The starting design is a 73-residue minibinder that lays three strands and a long loop against a largely helical surface of the bacterial lipoprotein NlpI.

Target sequence: MLLKLSKVSNLTQKAVLLAALLALGACAQKPSNEAAVLVENPLTPESVPVSYRTEIAIARISELLTKAETTDEQRARLFYDRGVMYDSVGLRSLARFDFLRALRLQPDMADAYNFIGIHHTLVGNYTEAYESFDAALELAPDYDYAYLNRGIALLYDSKTDLAVGDFELFHQAKPEDPYRSLWLYFADAKLSIAQAQTRLAQNQSKLDQTHWASSIVAFYLGKISEEKLLETAANVNSDPQQLAERLCEVYFYLAKWHEQQNPSKALDYYKKVLATNVYEFVEHRYARIEMNRLRGLDASAESVQ

Starting design: MSSIEEVAEELREEYGGDYPVFVYIYDGTLFIFAHNPRSHHRFHFRHWVAKSPEEARKAAEEVREFIKEIEKR

The predicted pose of the binder on its target:
Amino acid sequence: MLLKLSKVSNLTQKAVLLAALLALGACAQKPSNEAAVLVENPLTPESVPVSYRTEIAIARISELLTKAETTDEQRARLFYDRGVMYDSVGLRSLARFDFLRALRLQPDMADAYNFIGIHHTLVGNYTEAYESFDAALELAPDYDYAYLNRGIALLYDSKTDLAVGDFELFHQAKPEDPYRSLWLYFADAKLSIAQAQTRLAQNQSKLDQTHWASSIVAFYLGKISEEKLLETAANVNSDPQQLAERLCEVYFYLAKWHEQQNPSKALDYYKKVLATNVYEFVEHRYARIEMNRLRGLDASAESVQ
Amino acid sequence: MSSIEEVAEELREEYGGDYPVFVYIYDGTLFIFAHNPRSHHRFHFRHWVAKSPEEARKAAEEVREFIKEIEKR
Repeated sequence: MLLKLSKVSNLTQKAVLLAALLALGACAQKPSNEAAVLVENPLTPESVPVSYRTEIAIARISELLTKAETTDEQRARLFYDRGVMYDSVGLRSLARFDFLRALRLQPDMADAYNFIGIHHTLVGNYTEAYESFDAALELAPDYDYAYLNRGIALLYDSKTDLAVGDFELFHQAKPEDPYRSLWLYFADAKLSIAQAQTRLAQNQSKLDQTHWASSIVAFYLGKISEEKLLETAANVNSDPQQLAERLCEVYFYLAKWHEQQNPSKALDYYKKVLATNVYEFVEHRYARIEMNRLRGLDASAESVQ
Repeated sequence: MSSIEEVAEELREEYGGDYPVFVYIYDGTLFIFAHNPRSHHRFHFRHWVAKSPEEARKAAEEVREFIKEIEKR
């Protein structure tokens, strides 16, 4: 009795296994040619590998600092340059140590204070950021990028009216630069979207229309579609570095655009910014902070609306 | 024709000292470091190493092209 049931069960198991193997074989058949062709989407960000140039330059600066006879001014420059290279690959703690060493040797390096201010902003040390940017601006009052960076710190510290003042100074220094109009828009829009749109439209007439990023301003004003903006950004002559840089920028400003009405889409765009690994761009530096604010805003946005 | 020392001095005079182009000679080797920190939103950093006058002249030409490129940005 048991032996007969065992034999039937074994045959049934073999039949099921054979049918499963046949089904898998039929499902594995691929369409010819199209399944074999690699199709790339240029709108999917891909980082460019870190250059061996950067690694070699760090090593050579380190050798000069150790073995060469240099003045204090030359050593300060070497520390500053190594700090810039560390920062360009996202090694901010090493960069900050080198900027501080540079300032110990040469306390009037406005650019080193600007970098230190950025690093303080990134970790939410806004008081220390202001002290650093104020030092940079005392040394170089026409340092327009210090106004940008102090304005960003003020904006993240919820001092929006002061941020507008700094972004106005930044914009006035080069009104043809579309990025300057966009940062001013971000601060204006926290006060009034309608007034931000009005000023952005006024500022559009001053832009360098041959600059591709003037299309970002046109998008913000409703004059072109998001699809057209992305096509414009990706229109690079097979230059992978330029493509990564443009995607870093365009995805940041698209994320900013969507963050109130479609925070999930904004989050996806900030992830695309980070995927470029363009560490030295302001858009890349702040994408992580913007992602964290969106994630903390799910409950806050429900209560603030 | 030009020694590496002459190329180094040309670059120092052209760019007004150690910034935005820093030039240093160590153990017969020319080192050149260049960037524009006032455009760090989009800046690039480059360096050159030259061990002969011919390499130094080529590096100096590349430095001038790089500085023009980053000044556009």

The binder's first two strands carry the aromatic residues F22, Y24, Y26, F31 and F33, which cover the target around L64 and L78. The loop spanning binder positions 37 to 44 reaches toward target F115, Y145 and F281, and the third strand lies along the target helix bearing R53 and R60. All structures and changes in binding described here come from prediction, not experiment. Each trial makes one or more swaps in the incumbent, the best binder so far.

## Trial 1: S39→F

The loop swap S39→F leaves predicted affinity about the same. Serine only grazes target Y145, and phenylalanine finds no lasting partner despite its much larger surface. The starting design remains the incumbent.

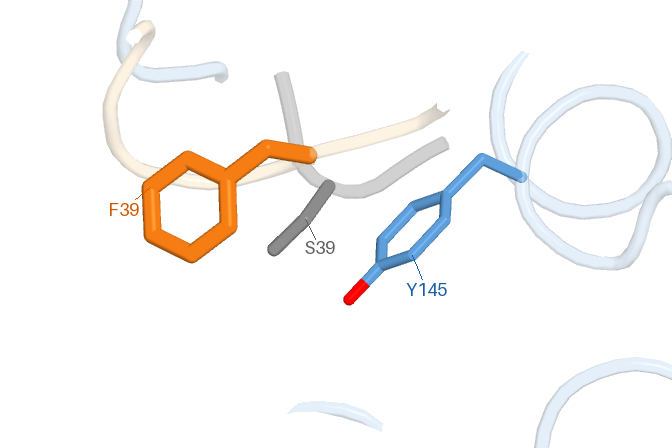
S39→F beside target Y145, with the old side chain in gray, the new one in orange and the target in blue. Here and below, any dashes link polar atoms that lie close in one sampled model; some don't hold up in repeat predictions, and the text doesn't count them.

## Trial 2: P37→I

With P37→I, earlier in the same loop, the design comes out level in the prediction. Proline rests against target D111, whereas isoleucine meets target F115, a more natural partner for a hydrocarbon. Binder H40 loses its own contact with F115, however, so gains and losses may cancel. Proline stays.

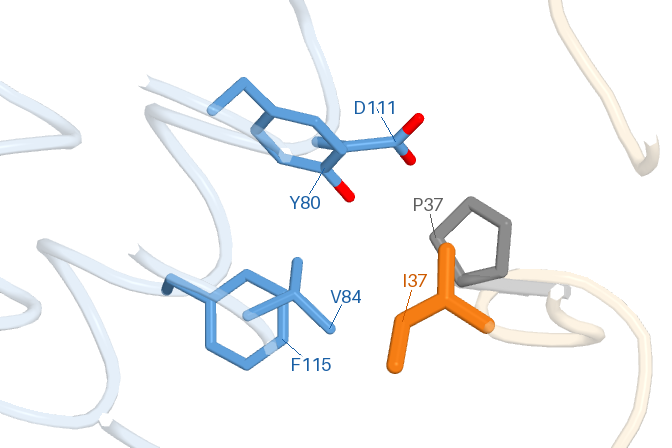
P37→I with target Y80, V84, D111 and F115.

## Trial 3: Y26→L

On the first strand, Y26→L makes no appreciable difference to the modelled interface's quality and is not kept. Leucine preserves tyrosine's packing against target L64, K67 and A68 and also reaches E63. This patch appears to accept aliphatic and aromatic surfaces equally.

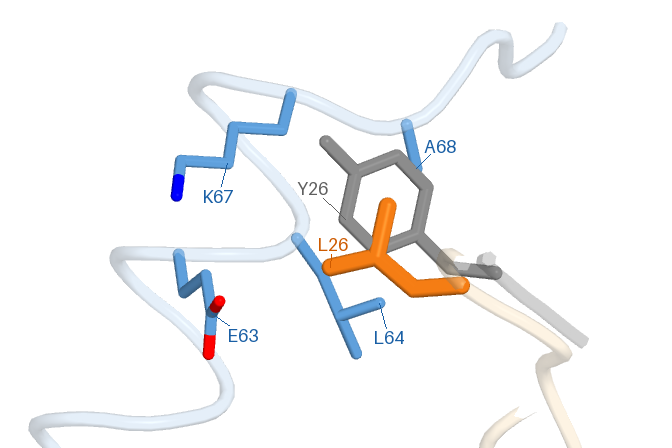
Y26→L with target E63, L64, K67 and A68.

## Trial 4: F43→A

Predicted affinity holds steady after the loop swap F43→A. The phenyl ring lies against target V84, while alanine loses that contact and merely brushes target E280. Since so large a truncation is tolerated, the ring probably brings little net benefit. The incumbent is unchanged.

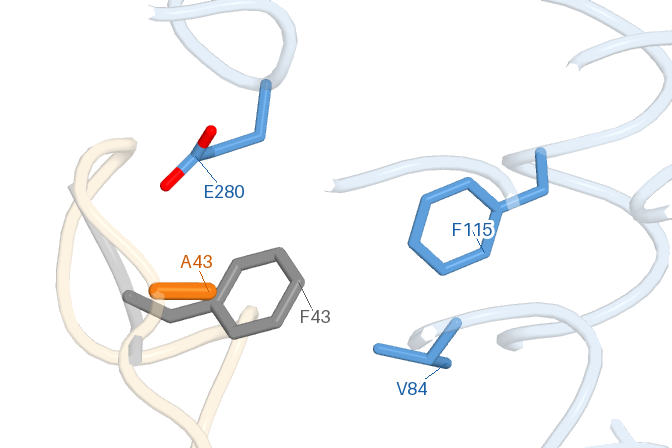
F43→A with target V84, F115 and E280.

## Trial 5: H44→R

H44→R, at the end of the loop, ties with the incumbent in the prediction and is set aside. Histidine sits at the fringe of target E245. Arginine could in principle pair with that carboxylate, but it settles on no target residue.

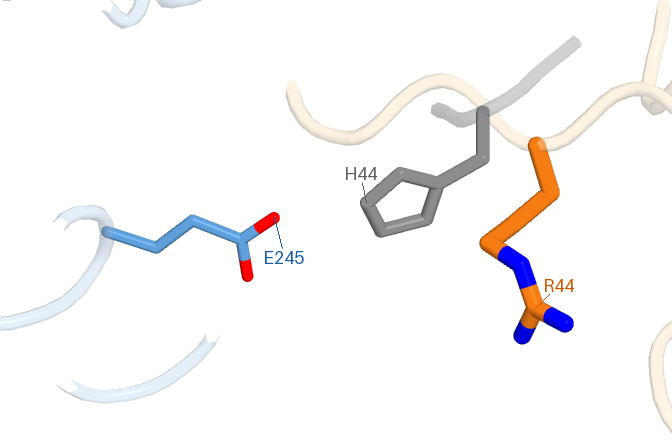
H44→R near target E245.

## Trial 6: F33→Y

After F33→Y on the second strand, the modelled interface deteriorates severely. Phenylalanine packs against the nonpolar target residues I61 and L64. With tyrosine, the binder cannot be placed reliably, so there are no new contacts to inspect. A plausible inference is that the added hydroxyl is crowded, or buried without a hydrogen-bond partner. Phenylalanine is retained.

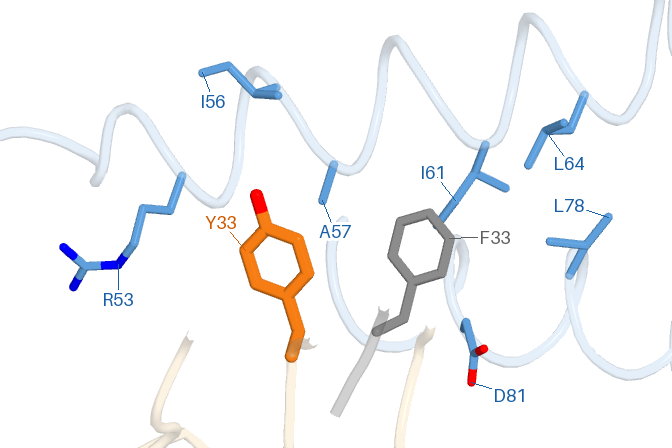
F33→Y among target residues including A57, I61, L64, L78 and D81.

## Trial 7: S39→P and R46→E

The combination of S39→P in the loop and R46→E on the third strand comes out ahead in the prediction. Where serine hardly reached the target, proline packs against its V84 and F115, and may also stiffen the loop. Binder R46 held a positive charge close to target R53; glutamate replaces that likely repulsion with a salt bridge.

Both changes make chemical sense, but neither is tried alone, so the credit cannot be divided. Both pass into the new incumbent.

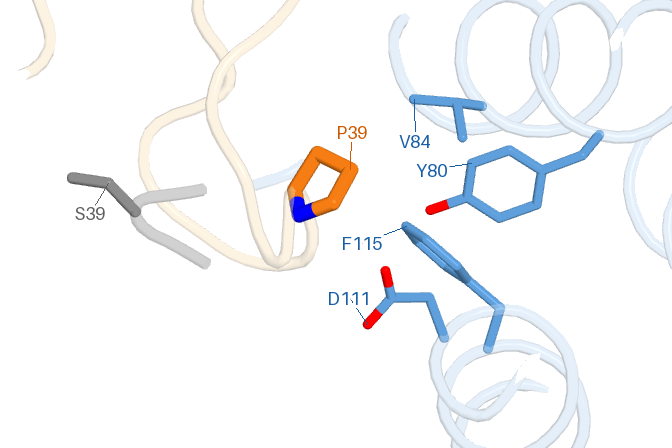
S39→P with target Y80, V84, D111 and F115, the old binder overlaid on the new pose.

## Trial 8: H47→W

H47→W on the third strand produces no clear change in predicted affinity. Histidine lies along target R53, I56 and A57, and both touches and hydrogen-bonds to target R60. Tryptophan gives up R60 but gains hydrogen bonds with R53, apparently an even exchange. The swap is dropped.

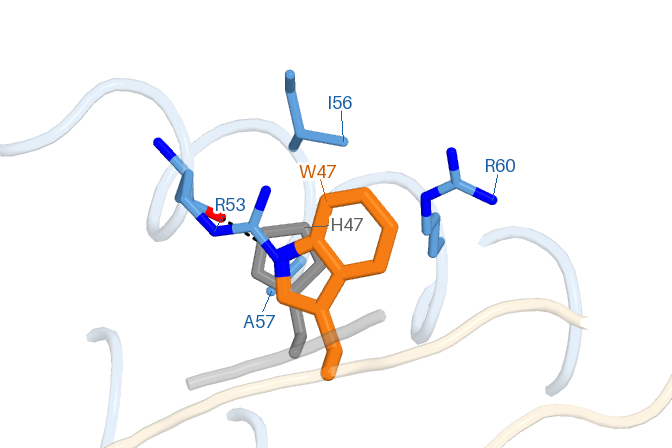
H47→W with target R53, I56, A57 and R60.

## Trial 9: F43→L

Predicted affinity increases with F43→L, and this loop swap is carried forward. In the incumbent, phenylalanine touches target V84, S88 and E280, whereas leucine keeps only V84, so the contacts alone do not explain the gain. Given the earlier neutral result for alanine, the ring may carry a steric cost that offsets its packing, a cost that leucine avoids while still reaching V84.

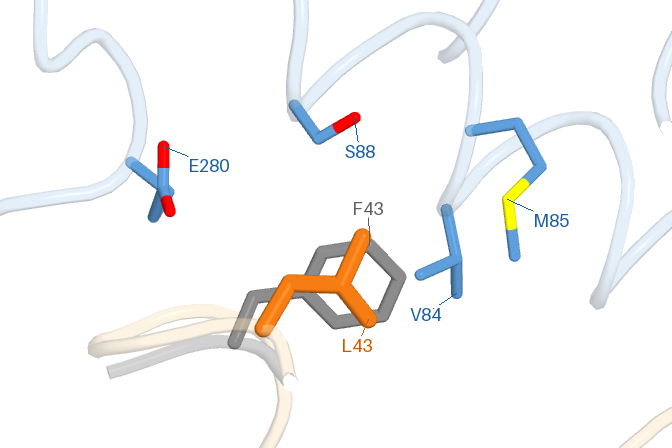
F43→L with target V84, M85, S88 and E280.

## Trial 10: R42→H

The neighboring swap R42→H comes out neither ahead nor behind in the prediction. Arginine forms a salt bridge with target E245 and leans on target F281. Histidine keeps both partners, with a hydrogen bond in place of the salt bridge, while binder H40 and H41 gain hydrogen bonds to target N149 and Y145, respectively. This polar network seems an adequate substitute, but the incumbent keeps arginine.

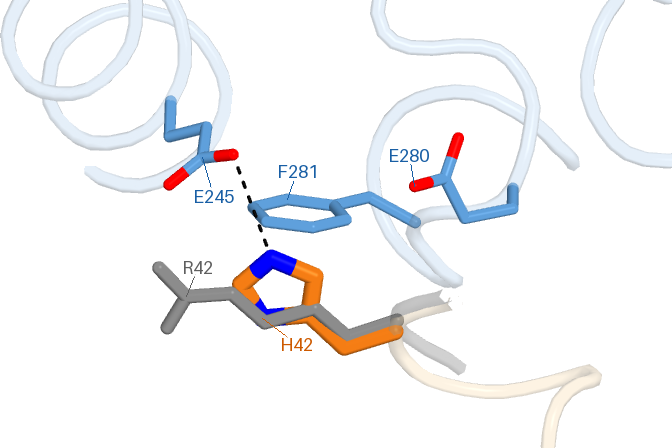
R42→H with target E245, E280 and F281.

## Trial 11: H44→Y

With H44→Y, the modelled interface is no better and no worse, and histidine stays. Neither side chain engages the target in a sustained way. Together with the arginine result, this suggests that this loop position contributes little to recognition.

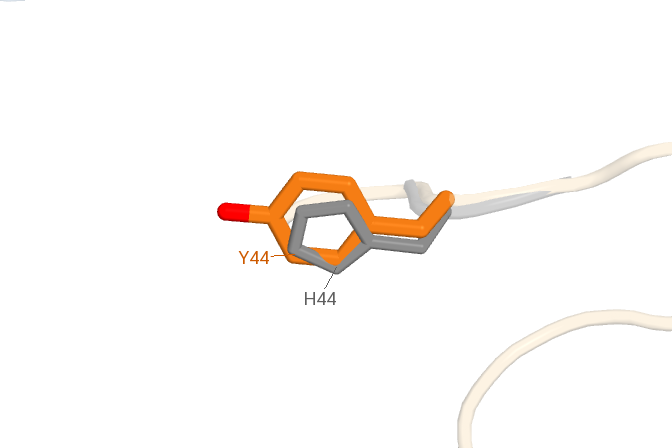
H44→Y, with no target residue close enough to be drawn.

## Trial 12: F22→S

F22→S on the first strand improves the modelled interface. Phenylalanine lies against target Q74, R77 and L78, a partly polar setting. Serine maintains contact with R77 and adds a hydrogen bond to target D81. Nearby, binder Y24 leaves target A68, E69 and T70 for L78, and in the loop binder H40 and H41 pick up hydrogen bonds to target N149 and Y145.

The benefit may come from the bond to D81, from the strand reseating once the ring is gone, or from both. Serine joins the incumbent.

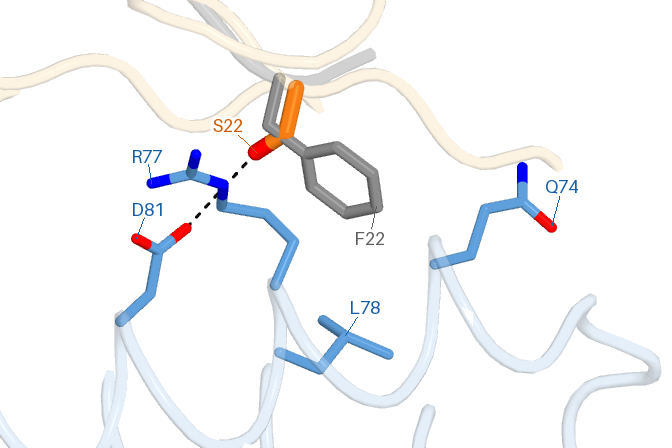
F22→S with target Q74, R77, L78 and D81.

## Trial 13: R42→M

On making the loop swap R42→M, predicted affinity decreases sharply. Methionine cannot reproduce arginine's salt bridge to target E245 and scarcely reaches target F281. Other loop contacts shift too: binder P39 loses target V84, and binder H40 trades target N114 and F115 for L148 and V282.

Because histidine was tolerated here, the likely requirement is a polar link to E245 that holds the loop in place. Arginine remains.

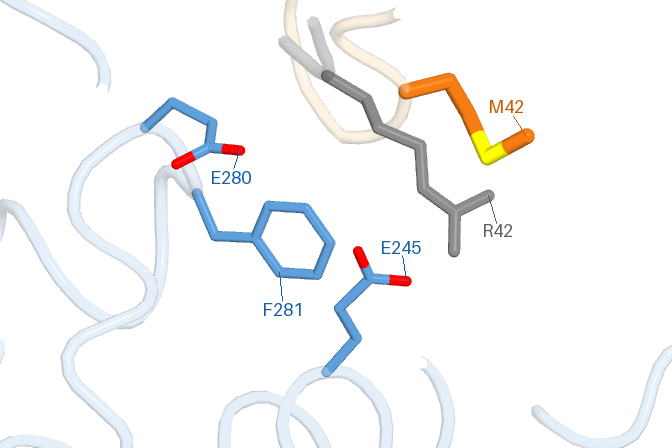
R42→M with target E245, E280 and F281.

## Trial 14: P20→A and F31→Y

Together, P20→A in the loop before the first strand and F31→Y on the second strand leave predicted affinity essentially unchanged. Proline has no persistent target contact in the incumbent, and alanine only skims target R77. Tyrosine covers target R60 and L64 just as phenylalanine does, suggesting room for a hydroxyl that binder position 33 lacks. Neither swap is adopted.

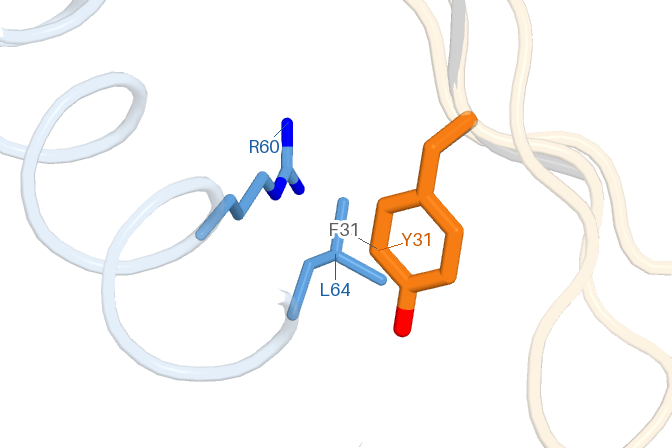
F31→Y with target R60 and L64.

## Trial 15: H47→Q

The third-strand swap H47→Q comes out ahead in the prediction and is kept. Like histidine in the incumbent, glutamine hydrogen-bonds to target R60 and to the backbone of target R53. It loses contact with target I56, and binder F31 leaves R60, but the backbone of binder F45 gains a hydrogen bond to R53. The flexible amide may let the strand settle more favorably than the ring of either histidine or tryptophan allows.

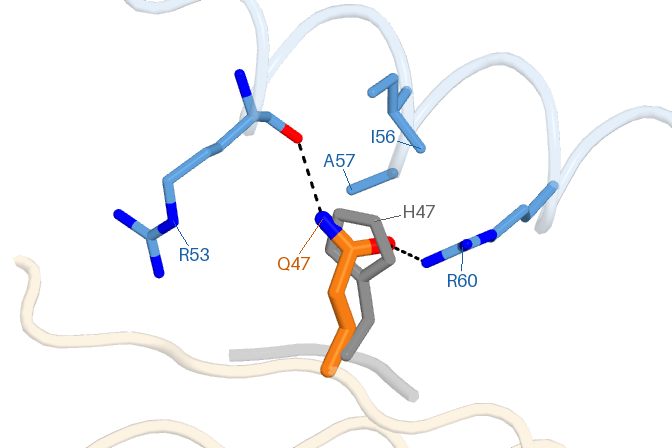
H47→Q with target R53, I56, A57 and R60.

## The final design

The last incumbent is the best design overall. It carries F22→S, S39→P, F43→L, R46→E and H47→Q, comes out far ahead of the start in the prediction, and has a confidently modelled interface.

Final sequence: MSSIEEVAEELREEYGGDYPVSVYIYDGTLFIFAHNPRPHHRLHFEQWVAKSPEEARKAAEEVREFIKEIEKR

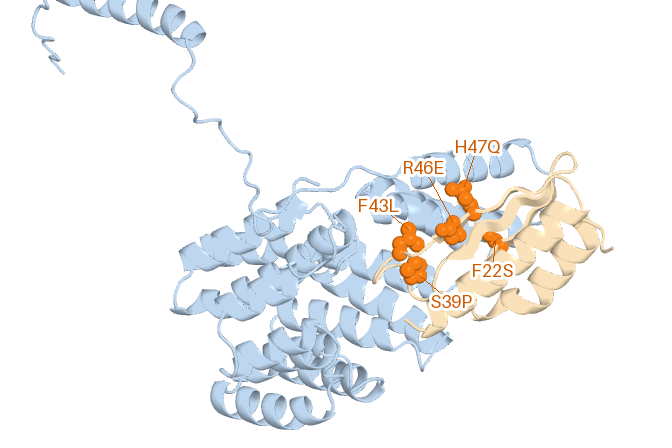
The final complex, with the target in pale blue, the binder in pale orange and the side chains that differ from the start as orange spheres.

## What NlpI wants from a binder

The predictions favor nonpolar cover over target L64, supplied by binder Y24, Y26, F31 and F33. Leucine is tolerated at position 26 and tyrosine at 31, but position 33, against target I61, is best left as phenylalanine.

Around this patch, they favor polar side chains matched to the target's charges: serine at binder position 22, joining H35 in bonding to target D81; glutamate at 46, opposite target R53; and glutamine at 47, linking target R60 and the R53 backbone.

In the binder's loop, the favored arrangement places proline at 39 and leucine at 43 against target V84, although the proline's benefit is seen only together with the glutamate at 46. Binder R38 pairs with target D111 and binder H40 bonds to target N114 and N149, but neither is tested by a swap. Position 42 appears to need a side chain that can bond to target E245, such as arginine or histidine.

The clearest things to avoid are a hydroxyl on the ring at binder position 33 and a nonpolar residue at 42, and probably also a positive charge at 46. Simply adding bulk at 39, 44 or 47 brings no predicted gain.